The target is a gamma-glutamylcyclotransferase family protein from Cyclonatronum, possibly a single domain of it: MKHLVFVYGTLKKGYHNHHLLDGADFVGVSEVMGYELWDLGPYPGIRPAAEAGSAVQVEIYAVDVLTLSLLDGLEGFIAADNPDNYYDRVLTRDKQRRQGWIYVLRESVLHTFQLTKKARKVQDGRY

The starting binder is a nanobody, numbered sequentially along its chain: EVQLVESGGGLVQAGGSLRLSCVASGITLSKFGVAWYRQPPGNERDWVATIIGDTTLYADSVKGRFTVSRDNAKNTLYLQMNSLEPEDTATYYCWDERNAIWGQGTLVTVSS

Backbone model:
């Protein structure tokens, strides 16, 4: 059984974590609405947009359950509603209404980077 | 202070073996997303191997020759390198994704 995963950061083609998707099928490039993209320095994160949000550009991969579990480990997703999650894995839809998983940075984590002045909003939605 | 310290590099003849260690201090190595990278002289840093949870992953160029492992009691990541080739010559770095921290590197030179 394959899952769609929308990636917007270090898992994208040409980035250092992309090798974790070596067994996955590339589906295409798209956008996800309703999120704003933040550059944290070593990696990015998205948060729900407070305003009519910019599109976040994503690459879409079809992954098996083993690869999905591997990505959860990378992103620090333990379980739904777990307070120790670094990113939350949530269902969303792209502009073509395809349903897939995306990793959303925990608000408390973004706050930490904002307090140290390391977080910078990415205006064009492309990391 | 928070740091990763690699050791075990050196000069070895082709066909030989080395074991690299990466000891973490000031942090616990992530249960997920720790890796080895290497930078050949004059080249970009390349991914070598990753351990996430109990799963290990390897670059095609090292599969069957290199083994990554972790000893949580010693807070240490290992890379066992067998059947070394001159193309394996590089500075080897360990990386912890969650903490976004690199080690200082350990040089491996493989002579023909």
């Amino acid at each position: 059984m394959k899952h769609l995963v929308f990636v917007y950061g270090t898992l994208k083609k040409g980035y250092h974590n992309h090798h974790l998707l070596d067994g996955a099928d590339f589906v295409g490039v798209s956008e996800v609405m309703g999120y704003e993209l933040w550059d944290l320095g070593p990696y990015p994160g998205i948060r729900p947009a407070a305003e009519a949000g910019s599109a976040v550009q994503v690459e879409i991969y079809a992954v098996d359950v083993l690869t999905l579990s591997l990505l959860d480990g990378l992103e620090g997703f333990i379980a739904a509603d777990n307070p120790d999650n670094y990113y939350d894995r949530v269902l969303t839809r792209d502009k073509q209404r395809r349903q897939g998983w995306i990793y959303v940075l925990r608000e408390s984590v973004l706050h930490t980077f904002q307090l140290t002045k390391k977080a910078r909003k990415v205006q064009d939605g492309r990391y | 202070e928070v740091q990763l310290v690699e050791s075990g590099g050196g000069l070895v003849q082709a066909g030989g073996s080395l074991r690299l260690s990466c000891v973490a201090s000031g942090i616990t190595l992530s249960k997920f997303g720790v890796a080895w990278y290497r930078q050949p002289p004059g080249n970009e840093r390349d991914w070598v191997a990753t351990i996430i949870g109990d799963t290990t992953l390897y670059a095609d160029s090292v599969k069957g020759r290199f083994t990554v492992s972790r000893d949580n009691a010693k807070n240490t990541l290992y890379l066992q390198m067998n059947s070394l080739e001159p193309e394996d010559t590089a500075t080897y770095y360990c990386w912890d994704e969650r903490n976004a921290i690199w080690g200082q590197g350990t040089l491996v030179t493989v002579s023909s």

The site combines helical target residues, including Asn17, His19, Leu20, Leu70, Gly73 and Leu74, with loop residues such as His16, Pro42, Tyr43 and Tyr86. Every structure here, and every gain, loss or unchanged result, is computed rather than measured. Each mutant is compared with the working design, the best so far.

Binder Glu97, in CDR3, hydrogen-bonds to target His16 and Asn17 and rests against Leu74. With Glu97→Ile, does the binder hold on any differently?

Result: Yes, it is predicted to hold far less well, and no reliable pose emerges. Isoleucine is hydrophobic and cannot make those hydrogen bonds, a likely reason.

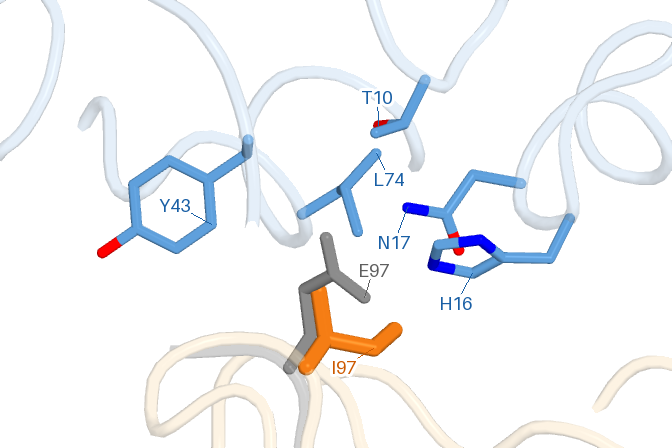
Glu97→Ile near target His16, Asn17 and Leu74, with the old side chain gray, the new one orange and the target blue. Here and below, any dashes link polar atoms that lie close in one sampled model; the text counts only contacts that most of the models share.

Does Glu97→Ser, which offers His16 and Asn17 a small hydroxyl, damage binding?

Result: It does; predicted binding suffers badly, and the pose is uncertain. Serine is polar but uncharged, and probably too short to reach.

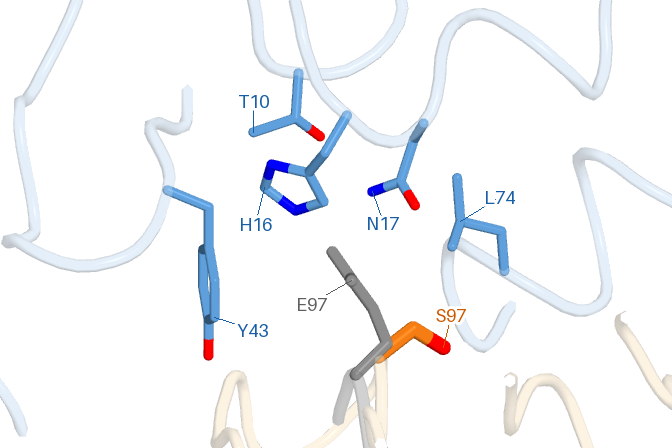
Glu97→Ser beside target His16, Asn17 and Leu74.

What, is the effect of Glu97→Trp, a large ring facing the same residues?

Result: Negative. The predicted loss is large, with no trustworthy pose. Tryptophan cannot replace a carboxylate's hydrogen bonding and may also crowd the site.

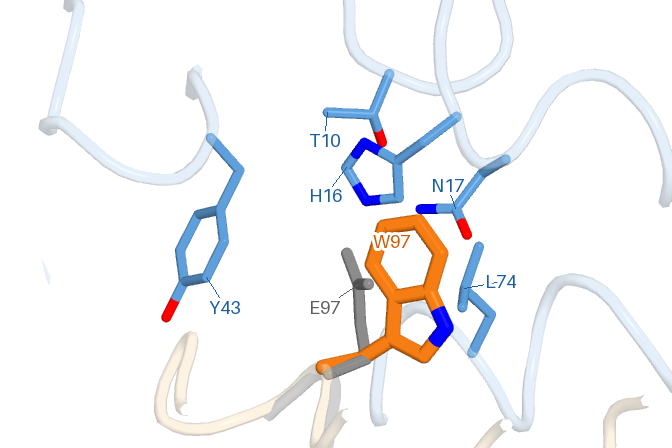
Glu97→Trp, laid onto the earlier design's pose, near target His16, Asn17 and Leu74.

Is binding better after Glu97→Asp, which keeps the acid but shortens it by one carbon?

Result: No, it is predicted to be worse, though less drastically, and the pose is again uncertain. The charge seems to help, but reach apparently matters too.

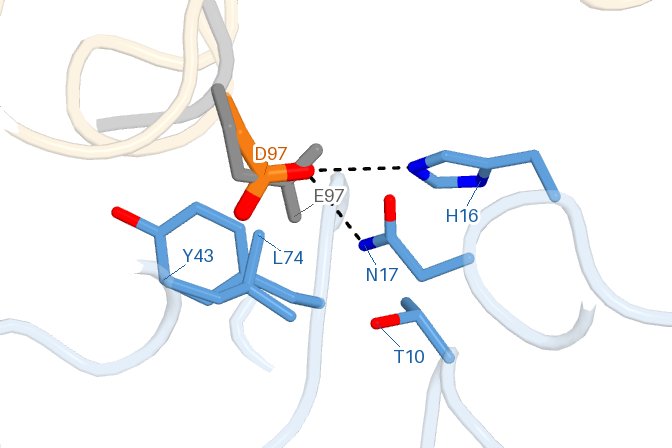
Glu97→Asp beside target His16, Asn17 and Leu74.

Binder Val34, in CDR1, has no lasting contact with the target. If we swap in Val34→Thr, does the hold change?

Result: Not really; the prediction is about the same. Threonine is similar in shape and also stays clear of the target. The working design keeps valine.

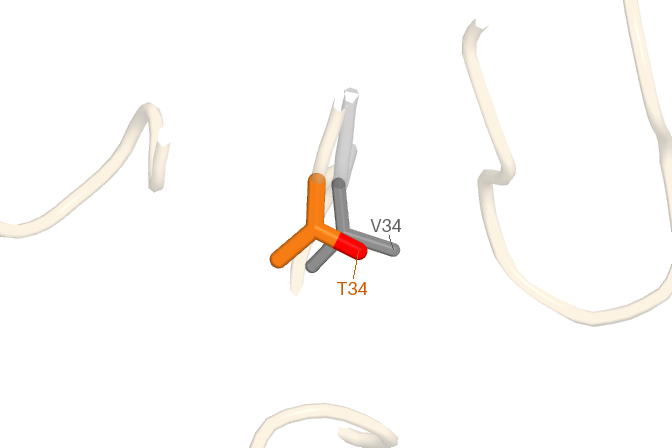
Val34→Thr, with no target residue close enough to draw.

Binder Ile52, in CDR2, nestles against target Leu20, Leu70 and Gly73. Does Ile52→His harm binding?

Result: It does; predicted binding falls steeply, and the binder cannot be placed reliably. A polar ring probably fits poorly into this close, hydrophobic patch.

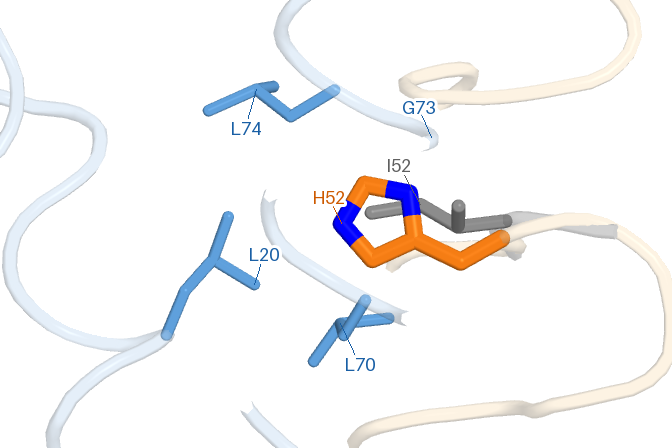
Ile52→His, laid onto the earlier design's pose, near target Leu20, Leu70 and Gly73.

What is the effect of Ile52→Phe, which brings a nonpolar ring to that patch?

Result: Strongly negative in the prediction, with no dependable pose. Since both rings fare badly, bulk is a likelier problem than polarity alone.

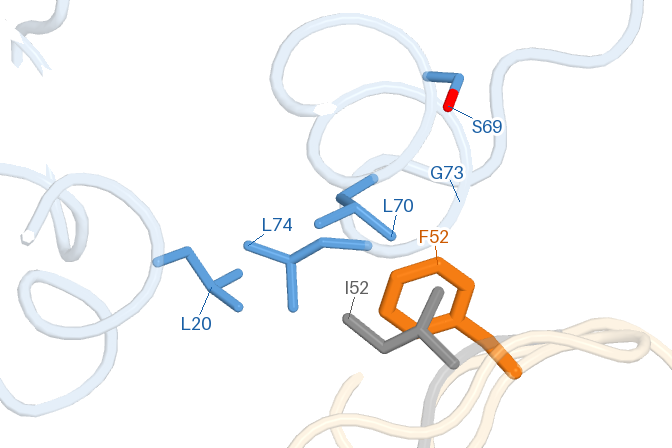
Ile52→Phe among target Leu20, Leu70, Gly73 and Leu74.

Binder Phe32, in CDR1, lies against target Gly73. Is binding better after Phe32→His?

Result: Not better; it is predicted to be essentially unchanged, and the swap is not kept. Histidine makes no consistent contact, suggesting that the phenyl ring contributes little.

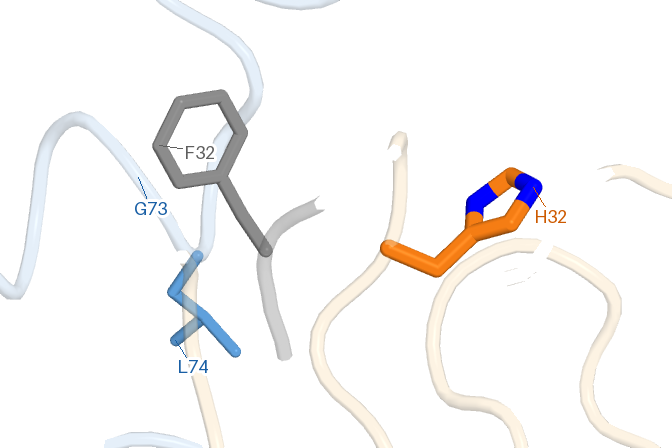
Phe32→His near target Gly73 and Leu74.

Does the hold change with Ile52→Leu + Glu97→His, altering both the contact with target Leu20, Leu70 and Gly73 and the bonds to His16 and Asn17?

Result: Yes, it is predicted to weaken greatly, leaving the pose unresolved. Losing Glu97 could explain this by itself, so leucine cannot be judged separately.

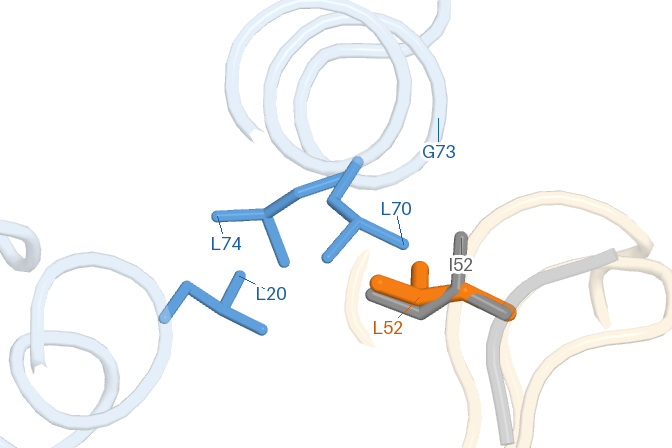
Ile52→Leu among target Leu20, Leu70, Gly73 and Leu74.

Binder Leu57, in CDR2, leans on target Leu70. Does Leu57→Lys damage binding?

Result: It doesn't; predicted binding improves greatly, and this becomes the working design. Lys57 lies along target Leu20 and hydrogen-bonds to its backbone, while binder Thr50 now meets Leu20 too. Lysine probably suits this spot because its carbon chain can cover a leucine while its amine reaches a backbone oxygen.

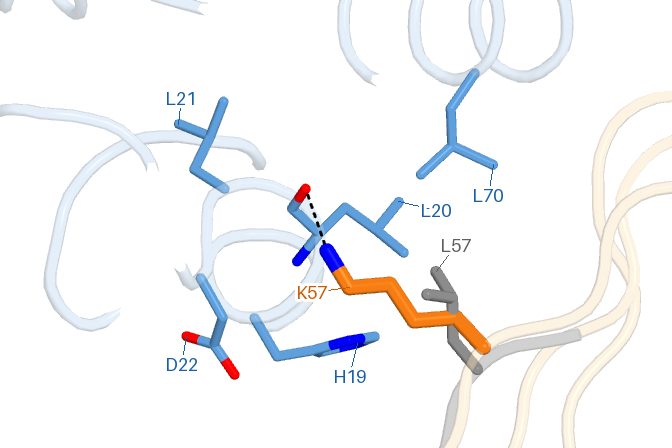
Leu57→Lys near target His19, Leu20, Asp22 and Leu70.

Binder Phe32 now touches target Gly73 and Gly76, while Gly53, in CDR2, has no regular partner. What is the effect of Phe32→Gly + Gly53→Asn?

Result: Positive, as predicted, and both swaps join the working design. Each new residue only grazes Gly73, and binder Lys57 shifts its packing from Leu20 to Leu70. These contacts do not explain the gain, and neither swap can take sole credit.

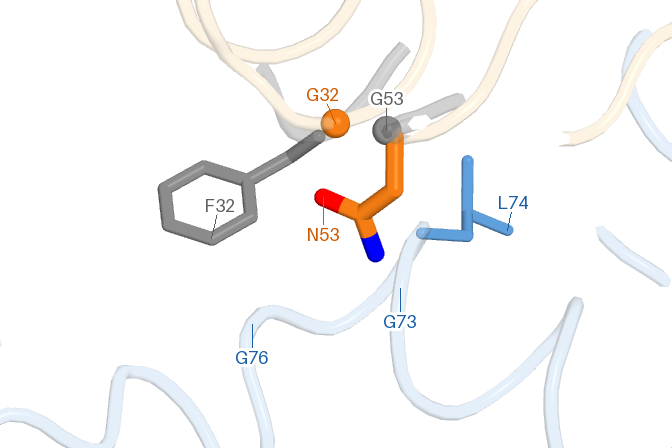
Phe32→Gly + Gly53→Asn near target Gly73, Leu74 and Gly76.

Binder Lys57 rests on target Leu70, and Asn99, in CDR3, makes no stable contact. Is binding better after Lys57→Leu + Asn99→Arg?

Result: No, it is predicted to be far worse. Leu57 still meets Leu70 and Arg99 finds no steady partner, but the pose shifts and binder Trp47 loses its hydrogen bond to target His19. Removing lysine is a plausible cause, though arginine may contribute.

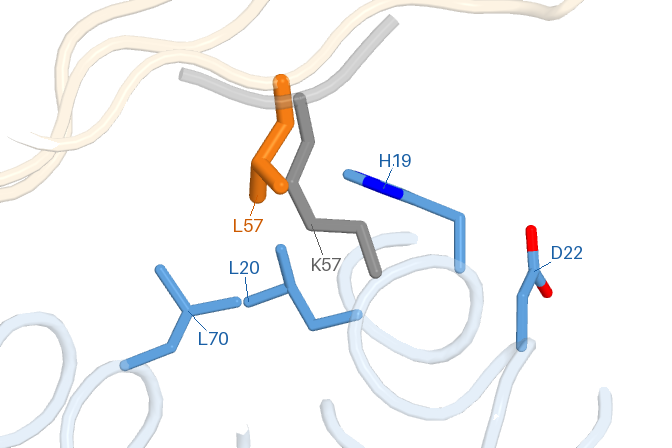
Lys57→Leu near target His19, Leu20, Asp22 and Leu70.

In CDR3, binder Arg98 hydrogen-bonds through its backbone to target Tyr43, bonds to the Leu74 backbone and lies against Tyr86; Ala100 touches Pro42. Does Arg98→Lys + Ala100→Ile alter the hold?

Result: Yes, the predicted hold is far weaker, with no credible pose. Lysine lacks arginine's flat, hydrogen-bonding tip, and isoleucine may crowd Pro42. Either or both could be responsible.

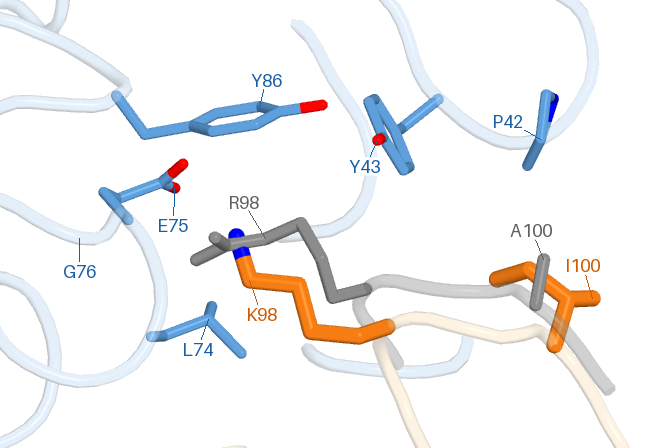
Arg98→Lys + Ala100→Ile near target Pro42, Tyr43, Leu74 and Tyr86.

Binder Ile52 now contacts target Leu20, Leu70, Gly73 and Leu74. Does Ile52→Ala hurt binding?

Result: It doesn't; predicted binding improves, and alanine enters the working design. Ala52 still touches Leu70 and Gly73. Binder Trp47 gains contact with Leu20, and Asn53 hydrogen-bonds to the side chain and backbone of target Ser69. A smaller residue may let CDR2 settle closer, consistent with the poor showing of rings here.

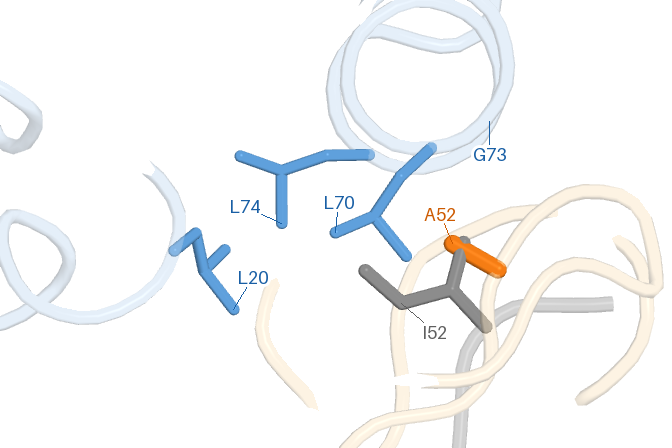
Ile52→Ala among target Leu20, Leu70, Gly73 and Leu74.

Binder Glu97 still bonds to target His16 and Asn17 and touches Leu74. What is the effect of Glu97→Leu?

Result: Negative, by a large predicted margin, and the pose becomes uncertain. Leucine is roughly glutamate's size, so the missing carboxylate is the likely cause.

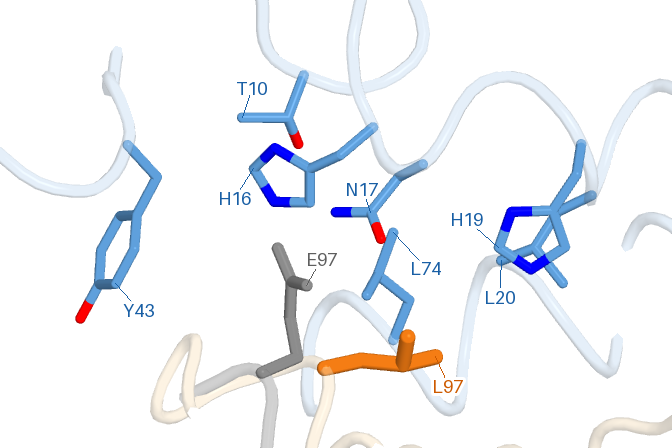
Glu97→Leu beside target His16, Asn17 and Leu74.

Binder Asn53 bonds to target Ser69 and touches Gly73. Lys57 lies across Leu20, Asp22 and Leu70, bonding to the Asp22 backbone. Is binding better after Asn53→Gln + Lys57→Leu?

Result: No, it is predicted to be much worse. Gln53 keeps Gly73 but trades Ser69 for the backbone of target Phe77. Leu57 keeps the leucines but loses Asp22, and binder Thr55 gives up its Ser69 bond while gaining contact with target Leu66. The lost polar contacts probably matter, though the swaps cannot be separated.

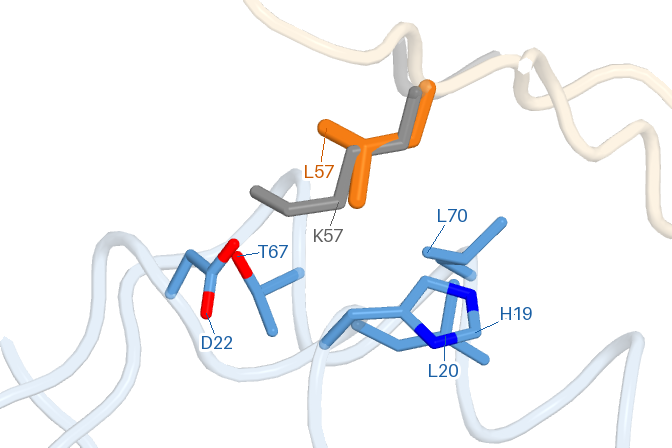
Lys57→Leu near target Leu20, Asp22 and Leu70.

The best design overall carries Phe32→Gly + Ile52→Ala + Gly53→Asn + Leu57→Lys. It is predicted to bind far better than the start, with a confidently modelled interface.

Its sequence is: EVQLVESGGGLVQAGGSLRLSCVASGITLSKGGVAWYRQPPGNERDWVATIANDTTKYADSVKGRFTVSRDNAKNTLYLQMNSLEPEDTATYYCWDERNAIWGQGTLVTVSS

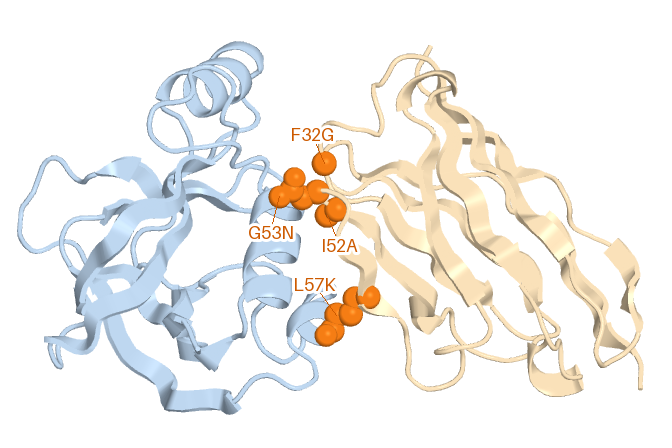
The final complex, with the target pale blue, the binder pale orange and the side chains that differ from the start as orange spheres.

Against this target, the predictions favor glutamate at binder position 97, with the length and charge to engage target His16 and Asn17. Every replacement tried there fares worse. In CDR2, they favor a small residue at 52 against target Leu70 and Gly73, avoiding rings, and lysine over leucine at 57, where it combines hydrophobic contact with a backbone hydrogen bond.

Around these positions, binder Asn53 and Thr55 bond to target Ser69, Trp47 engages His19 and Leu20, and Arg98 and Ala100 meet the loops at Pro42, Tyr43 and Tyr86. These are worth keeping, although none was tested alone. Binder position 32 appears not to need a ring, and 34 tolerates threonine. Overall, the predictions favor compact packing on the target's helices, flanked by polar side chains long enough to reach their partners.